The surface that concerns us was a patch of beta sheet, with its adjoining loops, on a mitochondrial-like single-stranded DNA-binding protein from Haliotis. A 64-residue minibinder lay across it with two helices. All structures and binding effects here were computed, and none was measured.

The target sequence: MLRSLISRVVAPLSRRVGRRCMADFTGNASDMQVMRFEKSVNQVNLLGRLGRDAELRGSAEHPVVVFSMATNSVYTKQDGQTVSHVDWHRVSVFKPGLREKVAINLKKGDRVFVSGMLRYDEYVDSNENVQKSSTILASDLVNLTKRYLGSEDS

The starting binder: QSLVEIYAELFRGLREQFAEIIQIVRDEKGGDEDLPDIMRQLRRIYRKNRRKLMRTHQDNLRLQ

Predicted complex (target, then binder):
């Protein structure tokens, strides 16, 4: 039912035959294949502190607010000595509403919780070397430092 | 083994992570008057993450 029509739809690109589409009807099923893609989960949750004030970047059409936050981890060596480690995470806020709130309220040293998606990018530096970077695309943020935000309670 | 145990395993990491976050925040804020609101926000985000994980799992079971 899907033989030569499948080849017409660019078979080499992970073309997947969706059985659900075929089960729904007969004649038209021979004309079309339903592509099925498994879903993934990408979610990061961080509790930490800002290293600097959040910065508005990008264009008026594609604004983004960016900041860096630190998280601490501690482990104990075999001799009982404790060692601390600090990791710095780049966070980008594209989501309307949240972006504006963060730009106004999020300051150096603030204690924050961030929930978002980890994304990796590659770029070529001025020495023509390929560099990799990551960012957390924030979907949710809770600022823990400011007790009284009622001035705009708004 | 059981379906309940499989789902408990699926959510174990997320549940433990948020339990830790909540405990750290509670200890830091103490009796601050904004603590109840902060807790509501953290629990809401936990439920969003849990639903995303459950929905993704259920959708993938249908792909066979």

The binder's Phe18, Ile21, Leu42 and Ile45 gathered around the target's Phe113, while the end of its second helix followed the target loop from Arg36 to Gln43. Each candidate carried substitutions in the binder and was compared with the incumbent, the best design so far.

We began with p.Asp34Tyr and p.Asp59Gln, predicted together to be strongly affinity-reducing. Tyr34 gave up a marginal contact with the target's Lys146, and Gln59 stayed against the target's Lys39 without the aspartate's salt bridge. The binder also shifted, its Val25 and Lys29 losing hold of the target's Leu144, so the lost charge may not have been the cause.

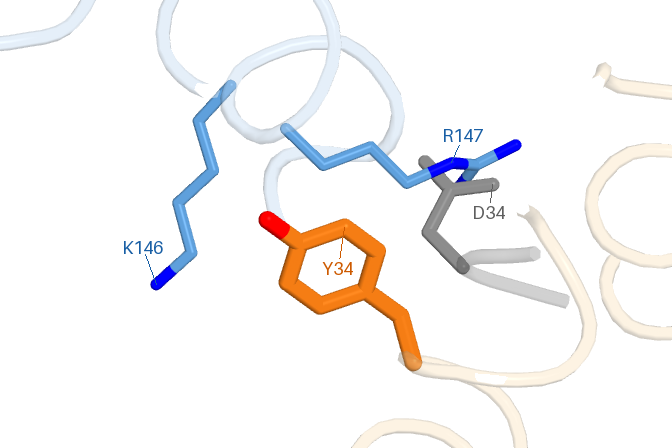
The p.Asp34Tyr site, with the old side chain gray, the new one orange, and target Lys146 and Arg147 blue. In every panel, a dashed line is a polar contact in that particular model; only those that persist from model to model count as bonds in the text.

In the p.Asp32His and p.Gln41Arg candidate, the modelled bond with the target was weaker than in the incumbent. Position 32 made no lasting contact either way. Arg41 met the target's Val142 as glutamine had, but the binder moved and its Ile38 left that valine, perhaps to accommodate the bulkier arginine.

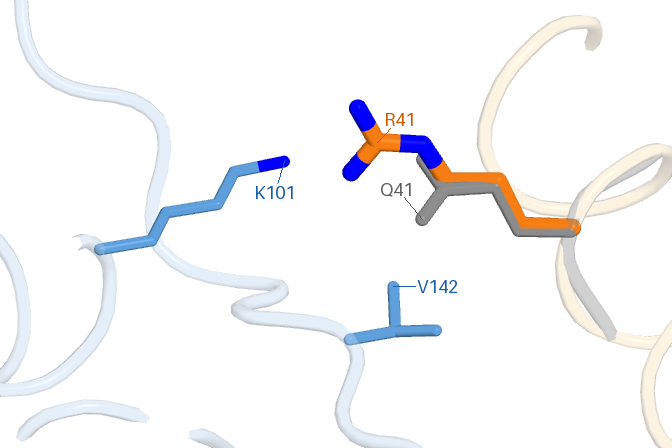
The p.Gln41Arg site with target Lys101 and Val142, the old binder overlaid on the new pose.

According to the prediction, p.Ile21Val, p.Lys52Arg and p.Gln64Met made the binder no better or worse at holding the target. The smaller Val21 still reached the target's Phe113, and position 64 stayed free. Arg52 lost the lysine's hydrogen bonds to the target's Asn42 backbone and Gln43, suggesting these were dispensable. The incumbent stayed.

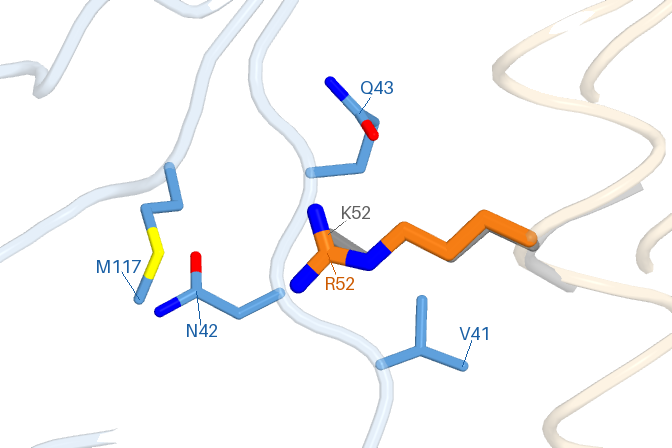
The p.Lys52Arg site with target Val41, Asn42 and Gln43.

Next came p.Glu28Asp, p.Asp34Gly and p.Leu63Ala, and predicted binding deteriorated. Asp28 kept the salt bridge to the target's Arg111, but Ala63 no longer reached the target's Arg36 and Glu38 as leucine had. Gly34 lost a faint contact and, being glycine, may also have loosened the helix.

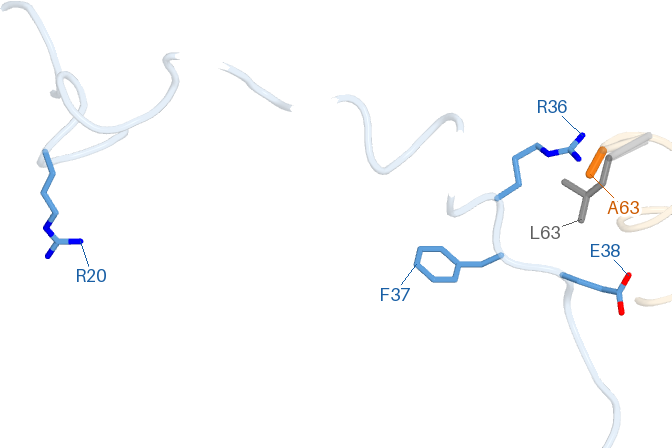
The p.Leu63Ala site with target Arg36, Phe37 and Glu38.

With p.Ile21Lys and p.Leu63Gln, computed binding worsened. Lys21 lay against the target's Phe113 and Asn45, bringing a charge into a greasy cluster. Gln63 traded the leucine's packing for a hydrogen bond to the backbone of the target's Met35. Either loss of nonpolar character could have been responsible.

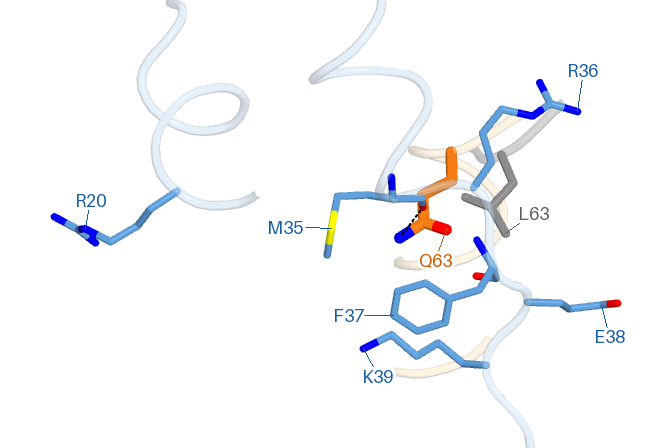
The p.Leu63Gln site with target Met35, Arg36 and Glu38.

The thing to know about p.Gln41Ile and p.Lys48His was that they greatly weakened the predicted interaction. His48 lost the lysine's salt bridge to the target's Asp140, and Ile41 moved from the target's Val142 to that aspartate, whose charge it could not pair. In the altered placement, the binder's Phe18 left the target's Asn45 and Phe113.

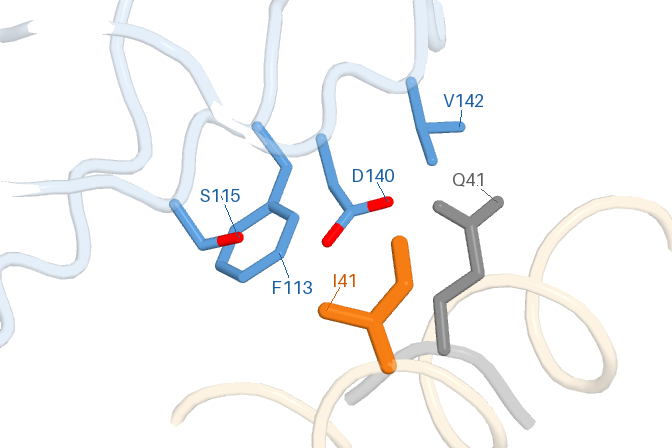
The p.Gln41Ile site with target Asp140 and Val142, the old binder overlaid on the new pose.

The pair p.Gln41Lys and p.Asp59Ser was predicted to be affinity-enhancing, and became the incumbent. Lys41 still rested on the target's Val142, although the binder's Ile38 lost that contact. Ser59 remained beside the target's Lys39 without a salt bridge. The contacts did not explain the gain, but that bridge appeared expendable.

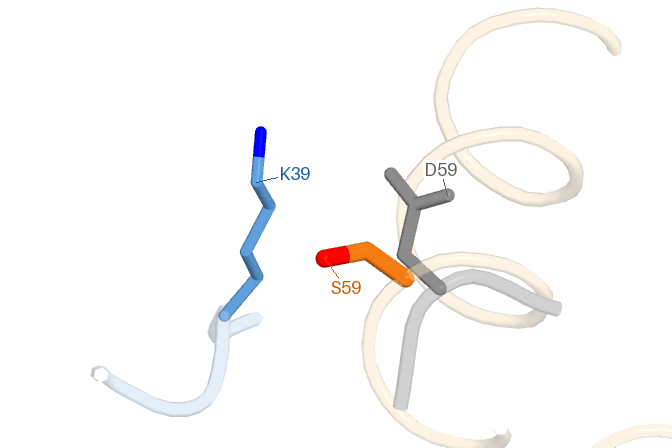
The p.Asp59Ser site with target Lys39.

In the p.Gln17Asn and p.Asn49Gln candidate, the modelled bond was stronger, and both substitutions were carried forward. The shorter Asn17 let go of the target's Asn45. The longer Gln49 hydrogen-bonded to it, in place of a bond to the target's Ser115, and stayed against the target's Gln43. The extra reach may have suited the binder's new placement.

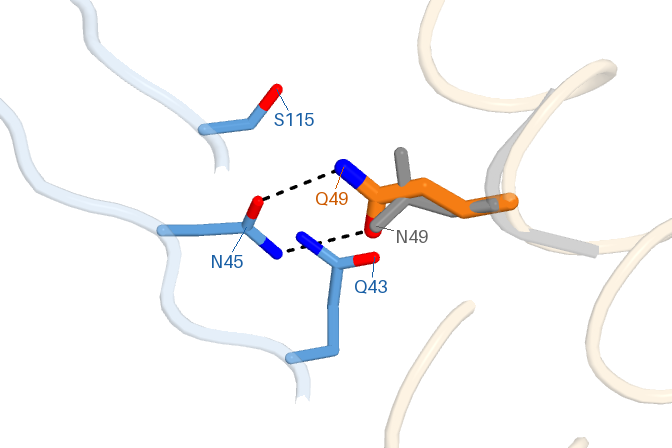
The p.Asn49Gln site with target Gln43, Asn45 and Ser115, the old binder overlaid on the new pose.

By the prediction, p.Asn60Tyr and p.Leu63Phe made the binder worse at holding the target. Asn60 had hydrogen-bonded to the backbone of the target's Lys39 and rested against that residue and Glu38; tyrosine did neither. Phe63 kept the target's Arg36 but lost Glu38. The rings probably fitted this loop poorly.

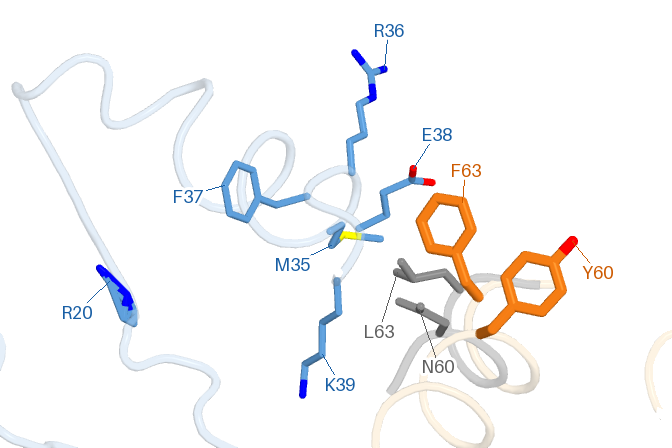
The p.Leu63Phe and p.Asn60Tyr sites with target Arg36, Glu38 and Lys39.

Then came p.Tyr7Lys, p.Ile21Leu and p.Leu42Trp, and predicted binding deteriorated sharply. Lys7 lost a glancing contact with the target's Val41. Leu21 and Trp42 both kept the target's Phe113, and Leu21 added its Leu47. The binder moved, possibly crowded by tryptophan, but the contacts alone did not account for the drop.

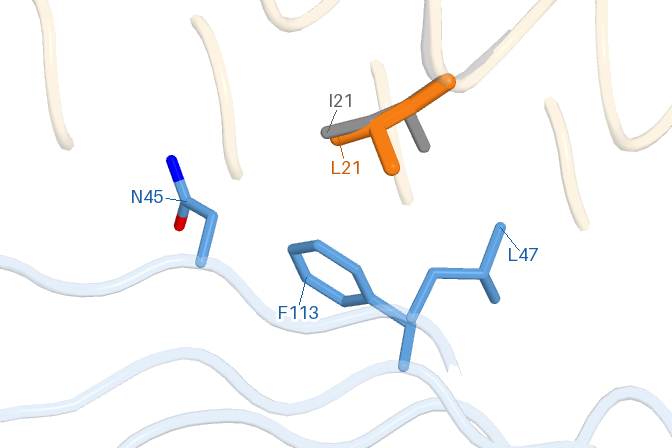
The p.Ile21Leu site with target Asn45, Leu47 and Phe113.

With p.Ile22Met, p.Lys41Gln and p.Arg62Ala, computed binding improved, giving a new incumbent. Met22 had no regular target partner, and the restored Gln41 lay on the target's Val142 as lysine had. Ala62 just brushed the target's Arg36, where arginine had grazed its Pro12 and Arg20. Removing positive charge near target arginines may have helped, though the binder also resettled.

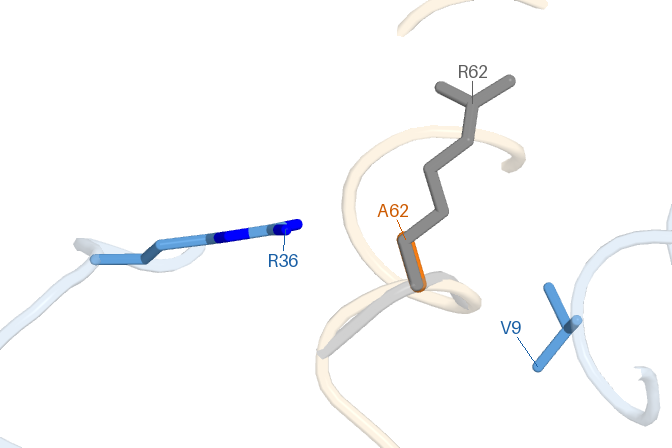
The p.Arg62Ala site with target Val9 and Arg36, the old binder overlaid on the new pose.

As for p.Leu42Ala and p.His57Leu, they greatly weakened the predicted interaction. Position 57 was off the interface before and after, whereas Ala42 fell short of the target's Phe113, which leucine had covered. A gap in the hydrophobic cluster was the likeliest explanation.

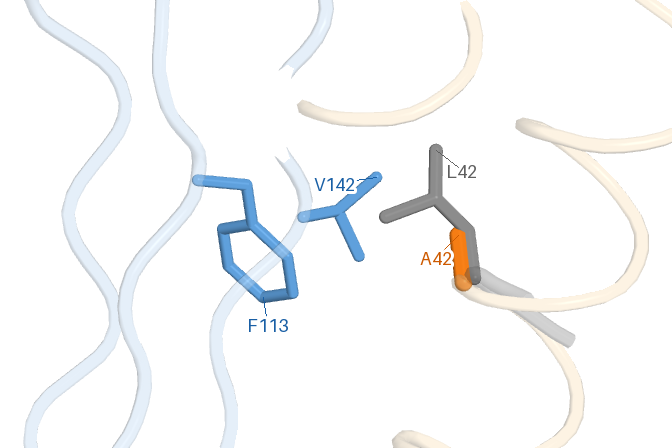
The p.Leu42Ala site with target Phe113 and Val142.

The pair p.Asn17Gln and p.Asp37Glu was predicted to be affinity-neutral, and was not kept. In this incumbent, Asn17 did hydrogen-bond to the target's Asn45, and glutamine's amide did the same. Position 37 had no stable partner with either acid.

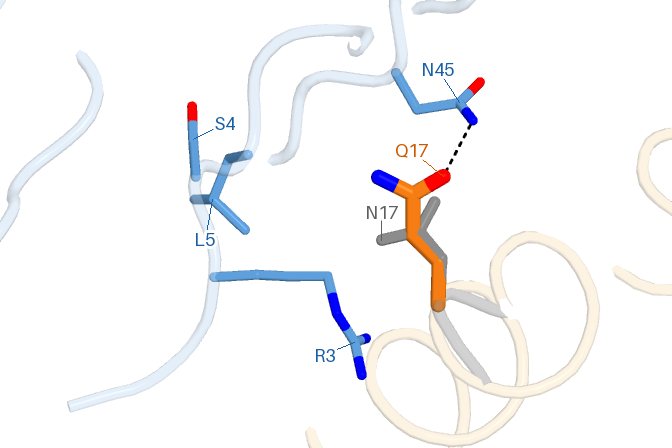
The p.Asn17Gln site with target Arg3 and Asn45, the old binder overlaid on the new pose.

In the p.Ile6Glu and p.Asn17Gln candidate, the modelled bond was about as strong as in the incumbent, which stayed. Position 6 remained clear of the target. Gln17 kept the hydrogen bond to the target's Asn45 and added some packing, to no evident benefit. Either amide seemed adequate, hinting that the earlier gain owed more to Gln49.

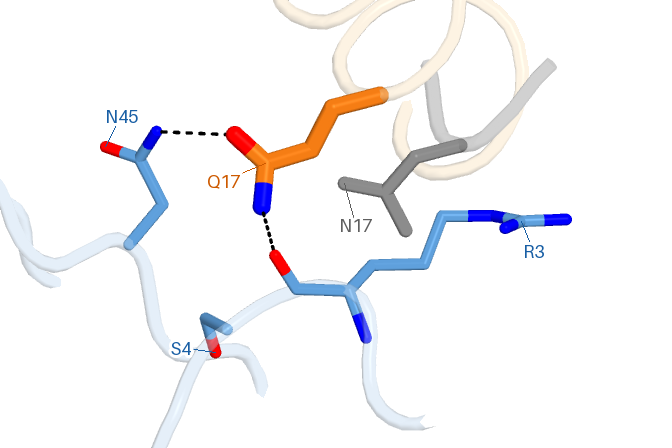
The p.Asn17Gln site with target Arg3, Ser4 and Asn45.

According to the prediction, p.Ala8Lys and p.Leu61Val left the binder no better or worse at holding the target. Neither position engaged it consistently before or after, which probably explained the tolerance despite some movement. Neither substitution was retained.

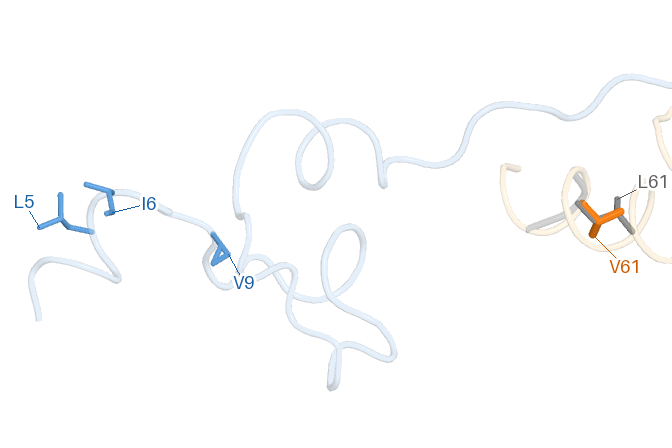
The p.Leu61Val site with target Leu5, Ile6 and Val9.

Next were p.Phe18Asn and p.Ile45Tyr, and predicted binding deteriorated severely. Phe18 had covered the target's Asn45 and Phe113, and Ile45 its Phe113 and Asp140. The new complex could not be placed reliably, so its contacts were unknown. Losing one ring while forcing in another plausibly disrupted the cluster.

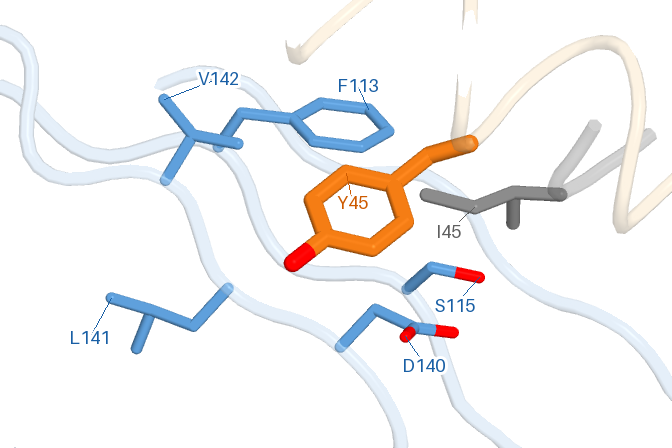
The p.Ile45Tyr site with target Phe113, Ser115 and Asp140.

With p.Glu28Val, p.Asp34Glu and p.Gln49His, computed binding worsened greatly. Val28 touched the target's Arg111 but could not form the salt bridge. His49 bonded to the target's Gln43 and Ser115 instead of Asn45, while Glu34 kept contact with its Lys146. The lost bridge and the redirected hydrogen bonding were both suspects.

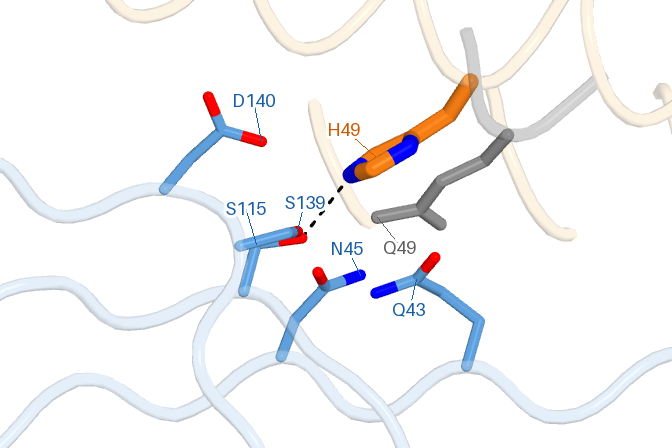
The p.Gln49His site with target Gln43, Asn45 and Ser115.

The thing to know about p.Asn60Gln and p.Leu61Phe was that they weakened the predicted interaction. Gln60 kept the backbone hydrogen bond to the target's Lys39 but lost the packing there, and Phe61 found no partner. The binder's Leu63 came away from the target's Arg36 and Glu38, suggesting that the larger side chains displaced the helix end.

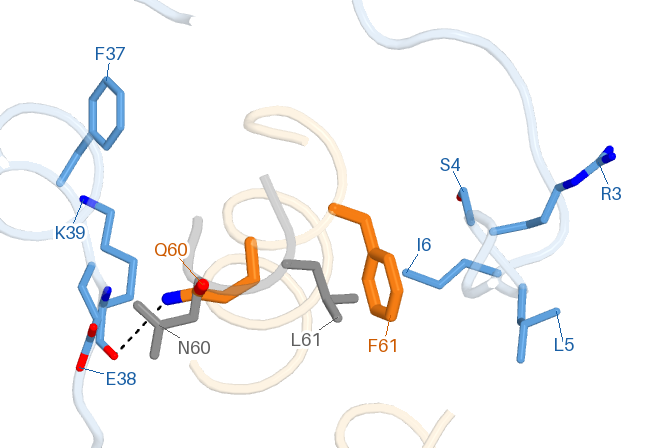
The p.Asn60Gln and p.Leu61Phe sites with target Phe37, Glu38 and Lys39.

The combination of p.Arg44Gly, p.Ile45Val and p.Met54Asn was predicted to be affinity-neutral, leaving the incumbent in place. Val45 preserved isoleucine's contacts with the target's Phe113 and Asp140, so a smaller branched side chain apparently sufficed. Arg44 had only skimmed that aspartate, and position 54 stayed off the interface.

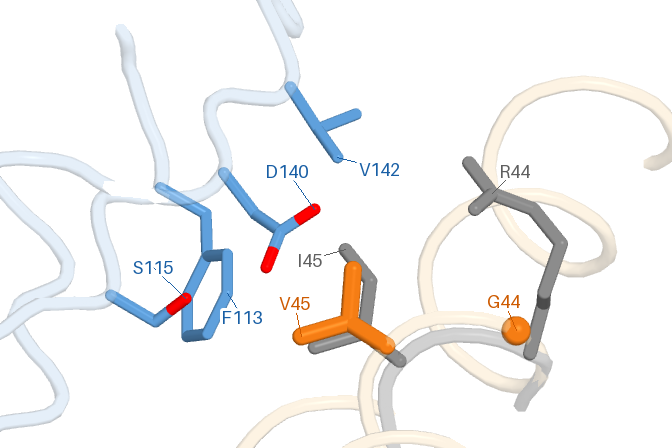
The p.Ile45Val and p.Arg44Gly sites with target Phe113, Asp140 and Val142.

The best design overall therefore carried p.Gln17Asn, p.Ile22Met, p.Asn49Gln, p.Asp59Ser and p.Arg62Ala, with position 41 back at glutamine. Its modelled interface was confident, and it was predicted to bind far better than the start.

Its sequence: QSLVEIYAELFRGLRENFAEIMQIVRDEKGGDEDLPDIMRQLRRIYRKQRRKLMRTHQSNLALQ

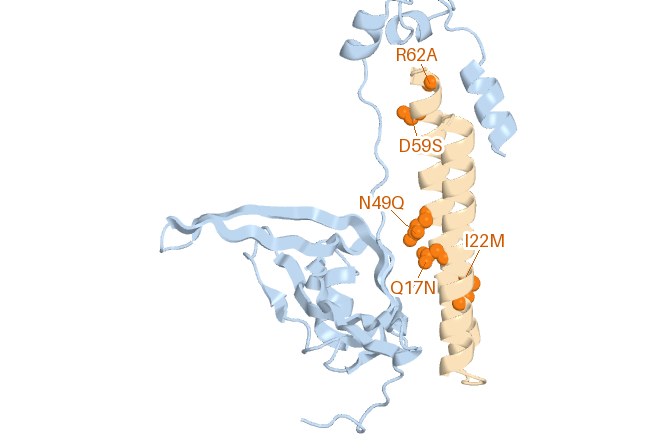
The final complex, target pale blue and binder pale orange, with side chains that differ from the start as orange spheres.

So what did this target want? Substitutions always came in groups, so each lesson is an inference. The predictions favored a snug hydrophobic cover for the target's Phe113, made from the binder's Phe18, Leu42, and isoleucine or valine at 21 and 45. Beside it, the binder's Ile24, Val25 and Ile38 covered the target's Leu47, Leu144 and Val142.

Around that core, they favored an acid at binder position 28 for the target's Arg111, lysine at 48 for its Asp140, and amides for its Asn45, with glutamine at 49 and either amide at 17. Along the target's Arg36 to Lys39 loop, they favored the binder's Asn60 and Leu63, with small, uncharged residues at 59 and 62.

The predictions argued against candidates that put charge, a gap or extra bulk into the hydrophobic cluster, gave up the salt bridges to the target's Arg111 or Asp140, enlarged binder position 60, or replaced the binder's Leu63.